The starting design is a 94-residue minibinder with three helices and a strand, set against a PqqD family protein from Sphingobacterium.

Target sequence: MRLRKDLEVRQVGEDYVIIEPDQGMMDFSKVYTLNETAAWLWNSLKNTDFTVDDVVKLLMEEYELSDNDHKTVEADAENLIAIFKKNNLLAED

Starting design: SSSSSRRRLAAFNLSQQIKEYEASPELGEELEQLIDLAENIENPKIKRMLVEFIKFIIRFLRRRNEGGEEEEAEEEEKEILEVIKEVKEIAKNQ

Here is the predicted structure of the unmutated complex.
Amino acid sequence: MRLRKDLEVRQVGEDYVIIEPDQGMMDFSKVYTLNETAAWLWNSLKNTDFTVDDVVKLLMEEYELSDNDHKTVEADAENLIAIFKKNNLLAED
Amino acid sequence: SSSSSRRRLAAFNLSQQIKEYEASPELGEELEQLIDLAENIENPKIKRMLVEFIKFIIRFLRRRNEGGEEEEAEEEEKEILEVIKEVKEIAKNQ
């Protein structure tokens, strides 16, 4: 799976935003706010073809977690990916 | 165990930290231009003004998307769009 290439995380002070442009016949634009952790994850996955396991590896390395944490981190990764899908942040292909 | 509990709470917090708001096409375009200005401004006082104004617009979008009086939100947006013109002038004259 991939993140949408037409979207960019912009830093505004301590905050991070993504602005989805109006694509023709839509009557609205979308604005997303991200915290520092969500922005870090976005930048780590940007321009990559990633799987749930890739997200798990990133989380395990960033938080220095052990193999005993694997099931919890896998659930966390699945939840984070589900949020990206819910917010239309993943490429559709 | 407590380590598993902390990981689940942390993941829950991460999941709640991406929030989506709808904006009019005009306001969305202007917001993007303000962010472009803020990124390119060297004067720290003007840059801070732009950052705080962008944060104010995002709070407006949050309030509008959480519900409330649509007529009042439309009037507030018109005022915001007019203030954006003034903010752009201030940034040009740095």

The binder's strand pairs backbone to backbone with target S29, V31 and T33. Its first helix lies against target Y63 and L80, while the other two cover target V12, I19 and V31 and form salt bridges to target R10. All structures here are computed, so every effect on binding is a prediction rather than a measurement.

## Positions 7 and 22

Problem: What happens with binder R7→K in the first helix and E22→D in the strand?

Solution: The pair is predicted to be harmless, and the start remains the working design. K7 loses arginine's contact with target Y63, while binder D22 stays against target F28 and adds a salt bridge to target K30.

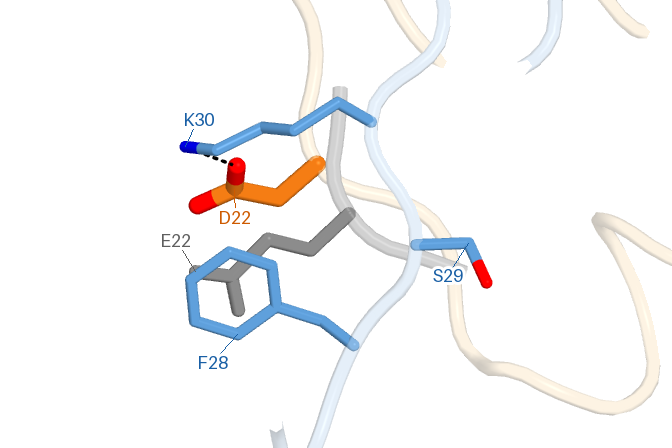
Binder E22→D near target F28, S29 and K30, with the old side chain gray, the new one orange and target residues blue. Only one of the repeated predictions is pictured each time, with dashes for its possible hydrogen bonds; the description keeps to bonds found in a majority of the models.

## Position 17

Problem: How does Q17→G, at the end of the binder's first helix, fare?

Solution: It is predicted to be helpful and enters the working design. Glutamine's side-chain contacts with target N35 disappear, but the backbone hydrogen bond survives, and binder N13 gains a hydrogen bond to N35. Glycine may let the backbone settle more easily where helix turns into strand.

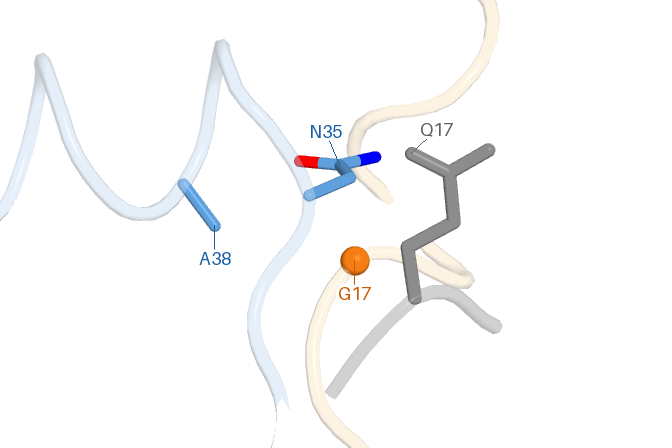
Binder Q17→G beside target N35 and A38.

## Position 2

Problem: Does S2→P in the binder's opening loop matter?

Solution: The prediction is that it is harmless, and it is set aside. Neither serine nor proline makes lasting contact with the target.

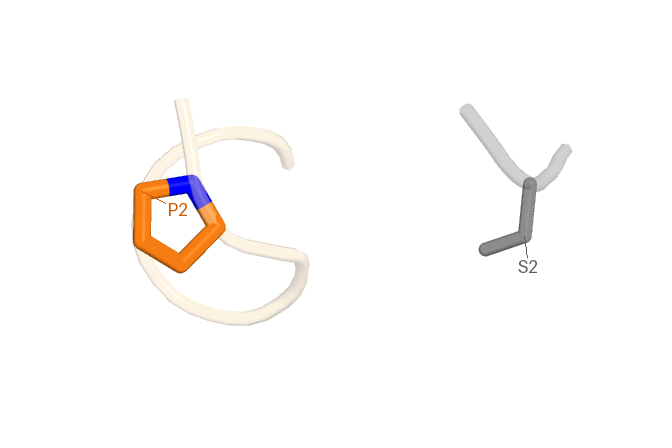
Binder S2→P, old binder overlaid on the new pose, with no target residue nearby.

## Positions 14 and 31

Problem: What follows from L14→I and L31→A, in the binder's first and second helices?

Solution: This candidate is predicted to be harmless and is not kept. Isoleucine retains leucine's contacts with target T37, L59, D76 and L80, adding A38 and a backbone hydrogen bond to D76. The small alanine loses target V31 and only grazes target I19, so gains and losses may cancel.

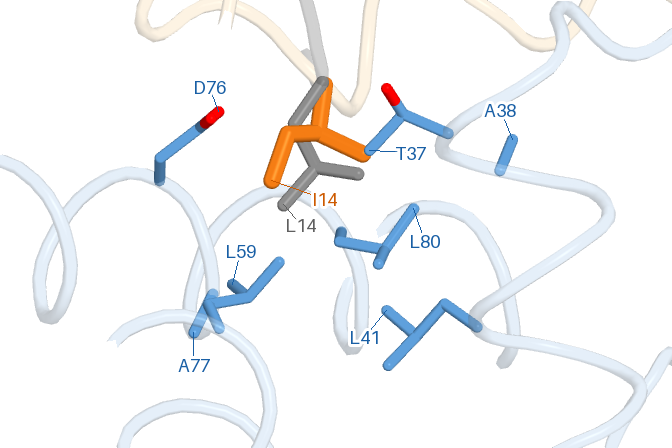
Binder L14→I among target T37, A38, L59, D76 and L80.

## Position 19

Problem: What does K19→H do in the binder's strand?

Solution: Histidine is predicted to be harmless, and lysine stays. Both bond to target T33 through the backbone, which needs no particular side chain. Binder N13 loses its bond to target N35 at no apparent cost.

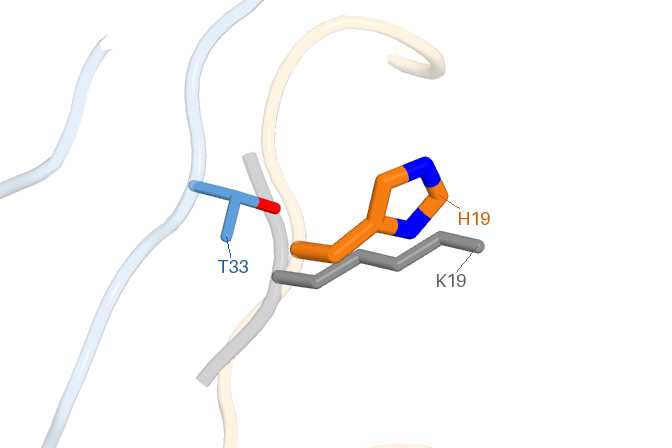
Binder K19→H beside target T33.

## Position 8

Problem: How does the binder's first helix respond to R8→K?

Solution: The mutation is predicted to be harmless and is dropped. Both positive side chains merely brush target Y63. Lysine also skims target E64, to which binder R7 gains a backbone hydrogen bond.

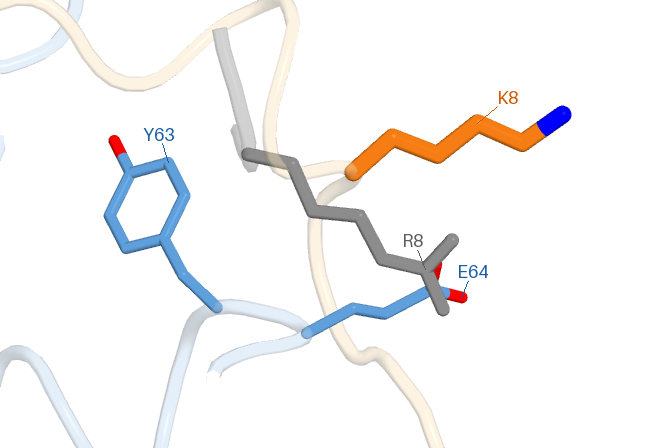
Binder R8→K near target Y63 and E64.

## Position 22

Problem: What does the binder's strand mutation E22→D do alone?

Solution: It is predicted to be harmless, so glutamate remains. The shorter acid keeps target F28 and again pairs with target K30, while binder I18 loses target I83. An added salt bridge need not improve a design.

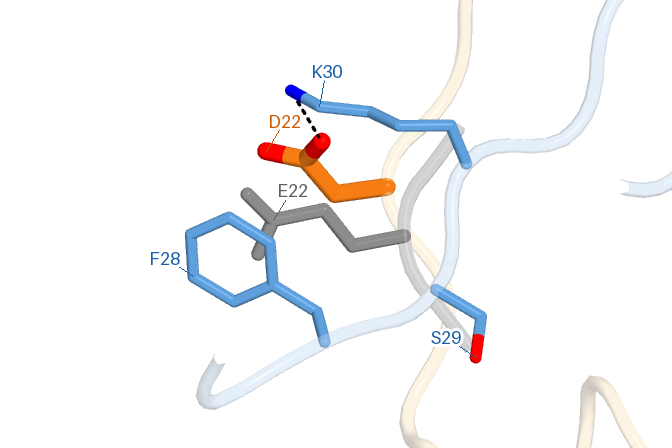
Binder E22→D near target F28, S29 and K30.

## Positions 11 and 20

Problem: What comes of A11→F in the binder's first helix with E20→M in its strand?

Solution: Together they are predicted to be helpful, and both join G17 in the working design. Alanine grazed target T37 and Y63, whereas F11 has no consistent contact. M20 lies against target K30 and Y32 as glutamate did, without the salt bridge to K30. Methionine may suit the tyrosine ring and lysine's hydrocarbon stem, but neither mutation can be credited alone.

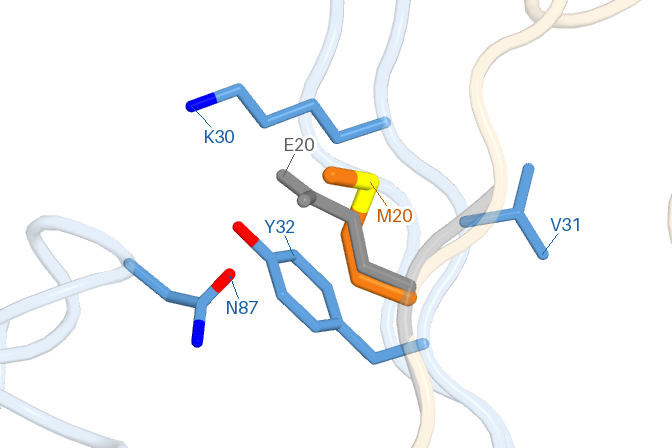
Binder E20→M near target K30, V31, Y32 and N87.

## Positions 14 and 23

Problem: How does a candidate with L14→F in the binder's first helix and A23→G in its strand compare?

Solution: The combination is predicted to be harmful and is rejected. F14 keeps target T37 and D76 but trades L80 for L59. G23 retains the backbone bond to target S29. The ring may fit poorly, or glycine may loosen the strand; this candidate cannot separate the two.

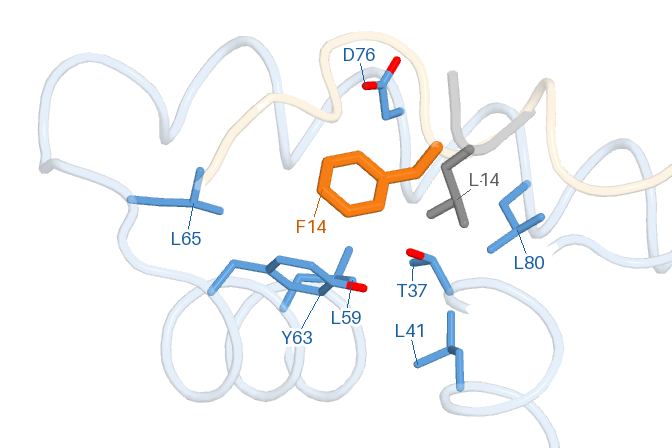
Binder L14→F among target T37, L59, D76 and L80.

## Position 13

Problem: What is the effect of N13→Q in the binder's first helix?

Solution: The longer amide is predicted to be harmless and is not adopted. Like asparagine, it has only glancing contact with target D76.

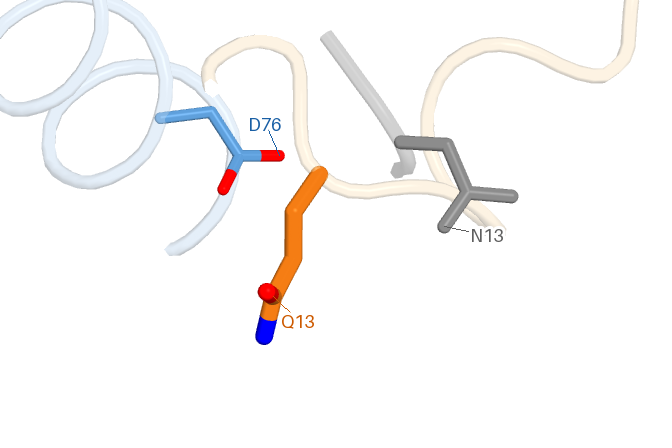
Binder N13→Q near target D76.

## Positions 10 and 19

Problem: What if A10→L in the binder's first helix accompanies K19→H in its strand?

Solution: The predicted effect is harmless, leaving the working design unchanged. Leucine gives up alanine's faint contact with target T33's neighbouring helix at T37, and histidine preserves the backbone bond to target T33.

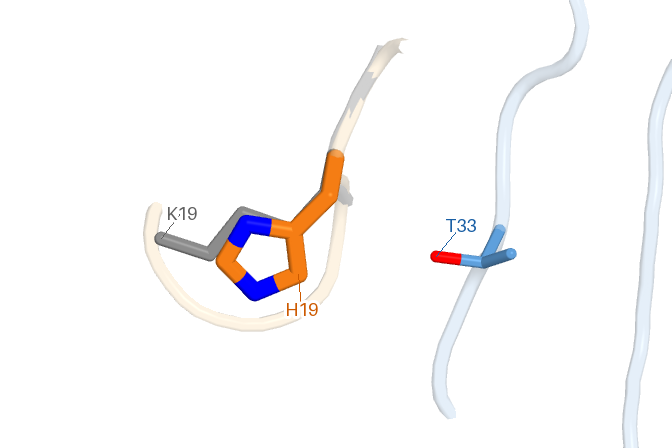
Binder K19→H beside target T33.

## Position 23

Problem: What does A23→W do at the end of the binder's strand?

Solution: Tryptophan is predicted to be very harmful, so alanine stays. The backbone bond to target S29 persists and the ring reaches target V31, but binder L31 loses V31 and binder P25 loses target D22. The bulky ring probably crowds this corner of the interface.

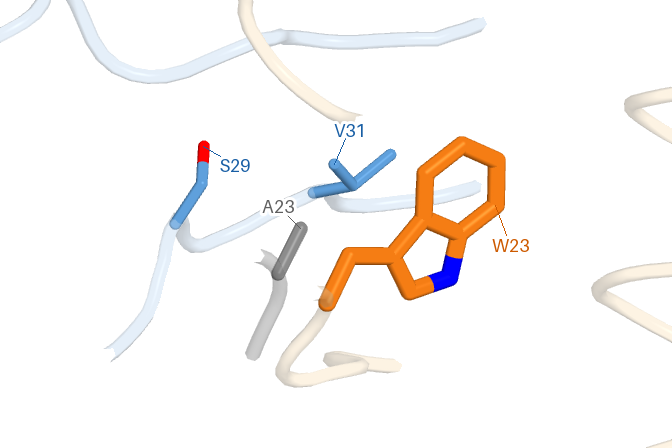
Binder A23→W beside target S29 and V31.

## Position 3

Problem: Does S3→P in the binder's opening loop change anything?

Solution: Proline is predicted to be harmless and is left out. This position has no stable hold on the target with either residue.

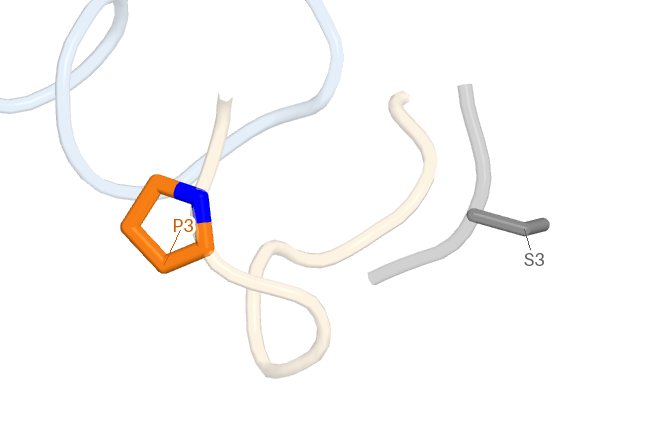
Binder S3→P, old binder overlaid on the new pose, with no target residue in range.

## Positions 2 and 13

Problem: How do the binder mutations S2→P and N13→Q behave together?

Solution: As a pair they are predicted to be harmless, and neither is retained. P2 stays clear of the target, Q13 brushes target N35 instead of D76, and binder L14 picks up target L41.

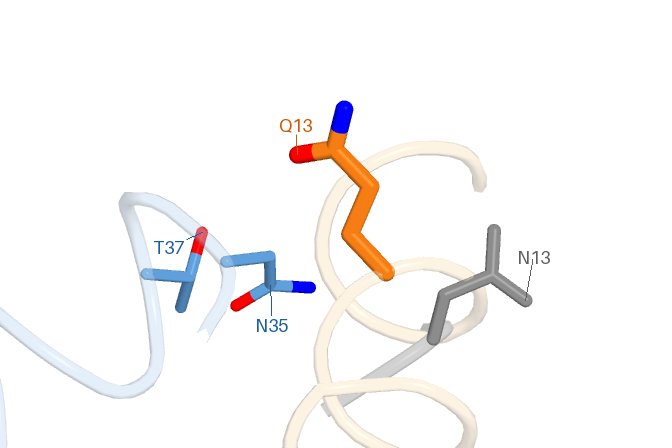
Binder N13→Q near target N35 and T37.

## Positions 10 and 32

Problem: What about A10→L with E32→I, in the binder's first and second helices?

Solution: This candidate is predicted to be harmless and goes no further. L10 again finds no steady partner. Where glutamate skimmed target R10 and I19, isoleucine rests on the nonpolar target I19 and P21. Binder L31 loses target V31, possibly offsetting that gain.

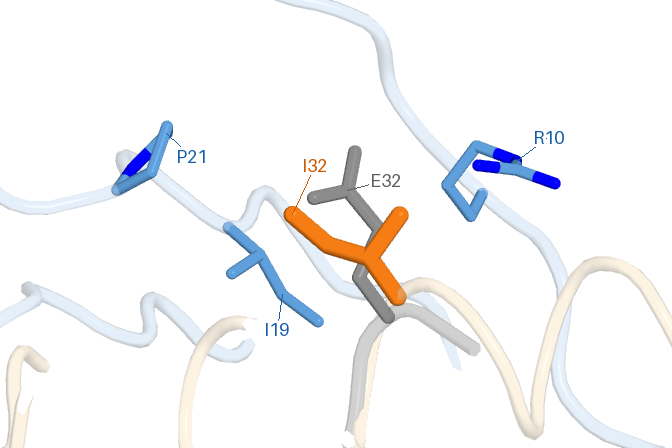
Binder E32→I near target R10, I19 and P21.

## Position 18

Problem: How does I18→V in the binder's strand turn out?

Solution: The smaller branched residue is predicted to be harmless, and isoleucine remains. Contact shifts from target Y32 and L34 to target I83, suggesting that this hydrophobic patch accepts either shape.

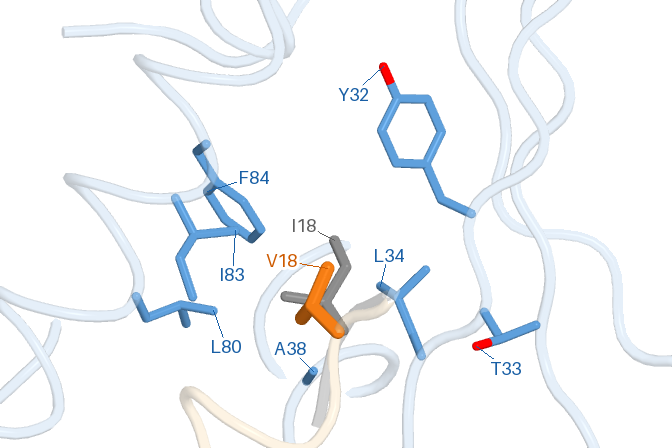
Binder I18→V among target Y32, L34, I83 and F84.

## Position 4

Problem: What does S4→R do at the start of the binder's first helix?

Solution: The added charge is predicted to be harmless and is not carried forward. Neither side chain engages the target consistently.

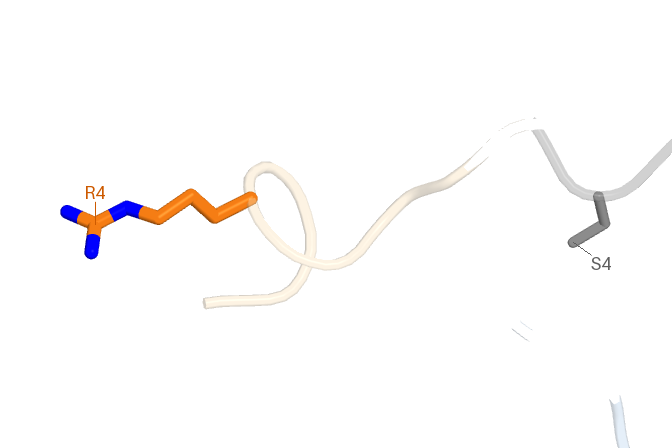
Binder S4→R, old binder overlaid on the new pose, with no target residue close by.

## Positions 22 and 25

Problem: What results from E22→Y in the binder's strand with P25→A in its second helix?

Solution: The two are predicted to be harmless, and the working design stands. Tyrosine keeps target F28 and adds target K30. Alanine holds on to target D22 and D27 but loses F28. It also forms a backbone hydrogen bond with D27, perhaps using the amide hydrogen that proline lacks.

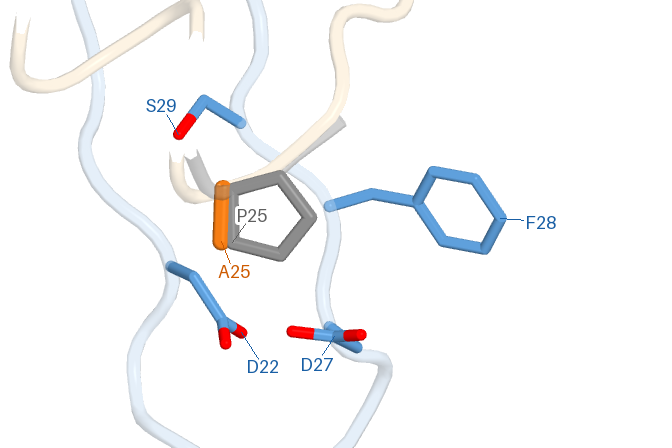
Binder P25→A near target D22, D27, F28 and S29.

## Position 23 again

Problem: How does the binder's strand take A23→V?

Solution: Valine is predicted to be harmless, and alanine is retained. It keeps the backbone bond to target S29 and nestles against target S29 and V31. Binder P25 loses target D22 here too, so that loss alone cannot explain tryptophan's result. Limited room is the likelier reason.

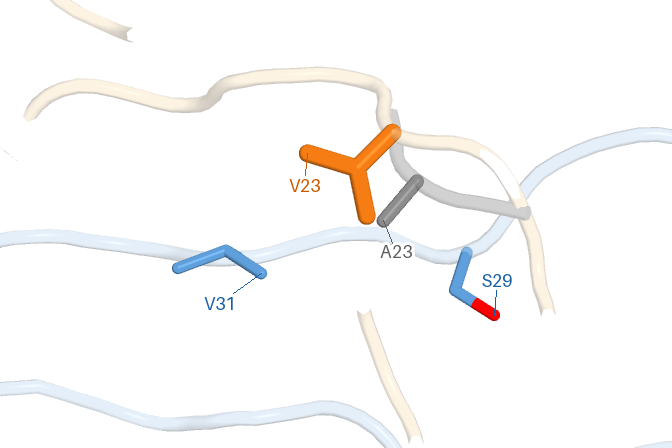
Binder A23→V beside target S29 and V31.

## What this target wants

The best design carries A11→F, Q17→G and E20→M, and its predicted binding is far better than the start's, with a confidently modelled interface.

Final design: SSSSSRRRLAFFNLSQGIKMYEASPELGEELEQLIDLAENIENPKIKRMLVEFIKFIIRFLRRRNEGGEEEEAEEEEKEILEVIKEVKEIAKNQ

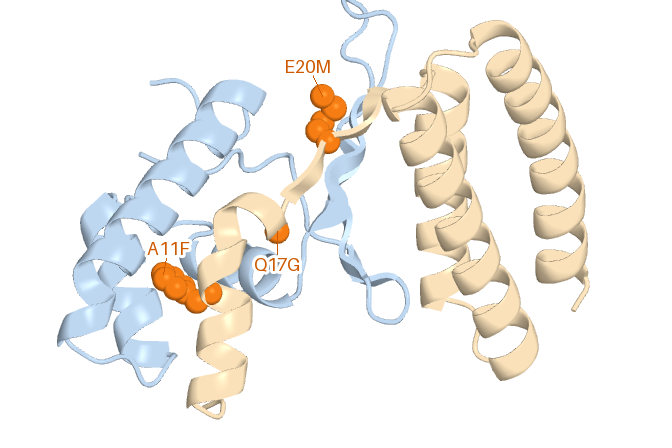
The whole final complex, with the target pale blue, the binder pale orange and side chains that differ from the start as orange spheres.

The predictions favor a binder whose backbone pairs with the target's edge, through positions 17, 19, 21 and 23 to target N35, T33, V31 and S29. Glycine is preferred to glutamine at binder position 17. Methionine at 20, over target K30 and Y32, is favored in company with F11, though their shares are unknown.

Around this strand, the models favor aliphatic side chains at binder position 14, near target L80, and at 18, near target Y32 and L34. Binder I35, V51 and I54 cover target V12, binder L61 covers target V31, and binder D36 and E39 pair with target R10, although none of these was varied. The binder's first few residues offer little, and positions 13, 19 and 22 tolerate the changes tried.

Binder position 23 is best kept modest in size, as alanine or valine. The predictions argue against tryptophan there, and against combining glycine at 23 with phenylalanine at 14.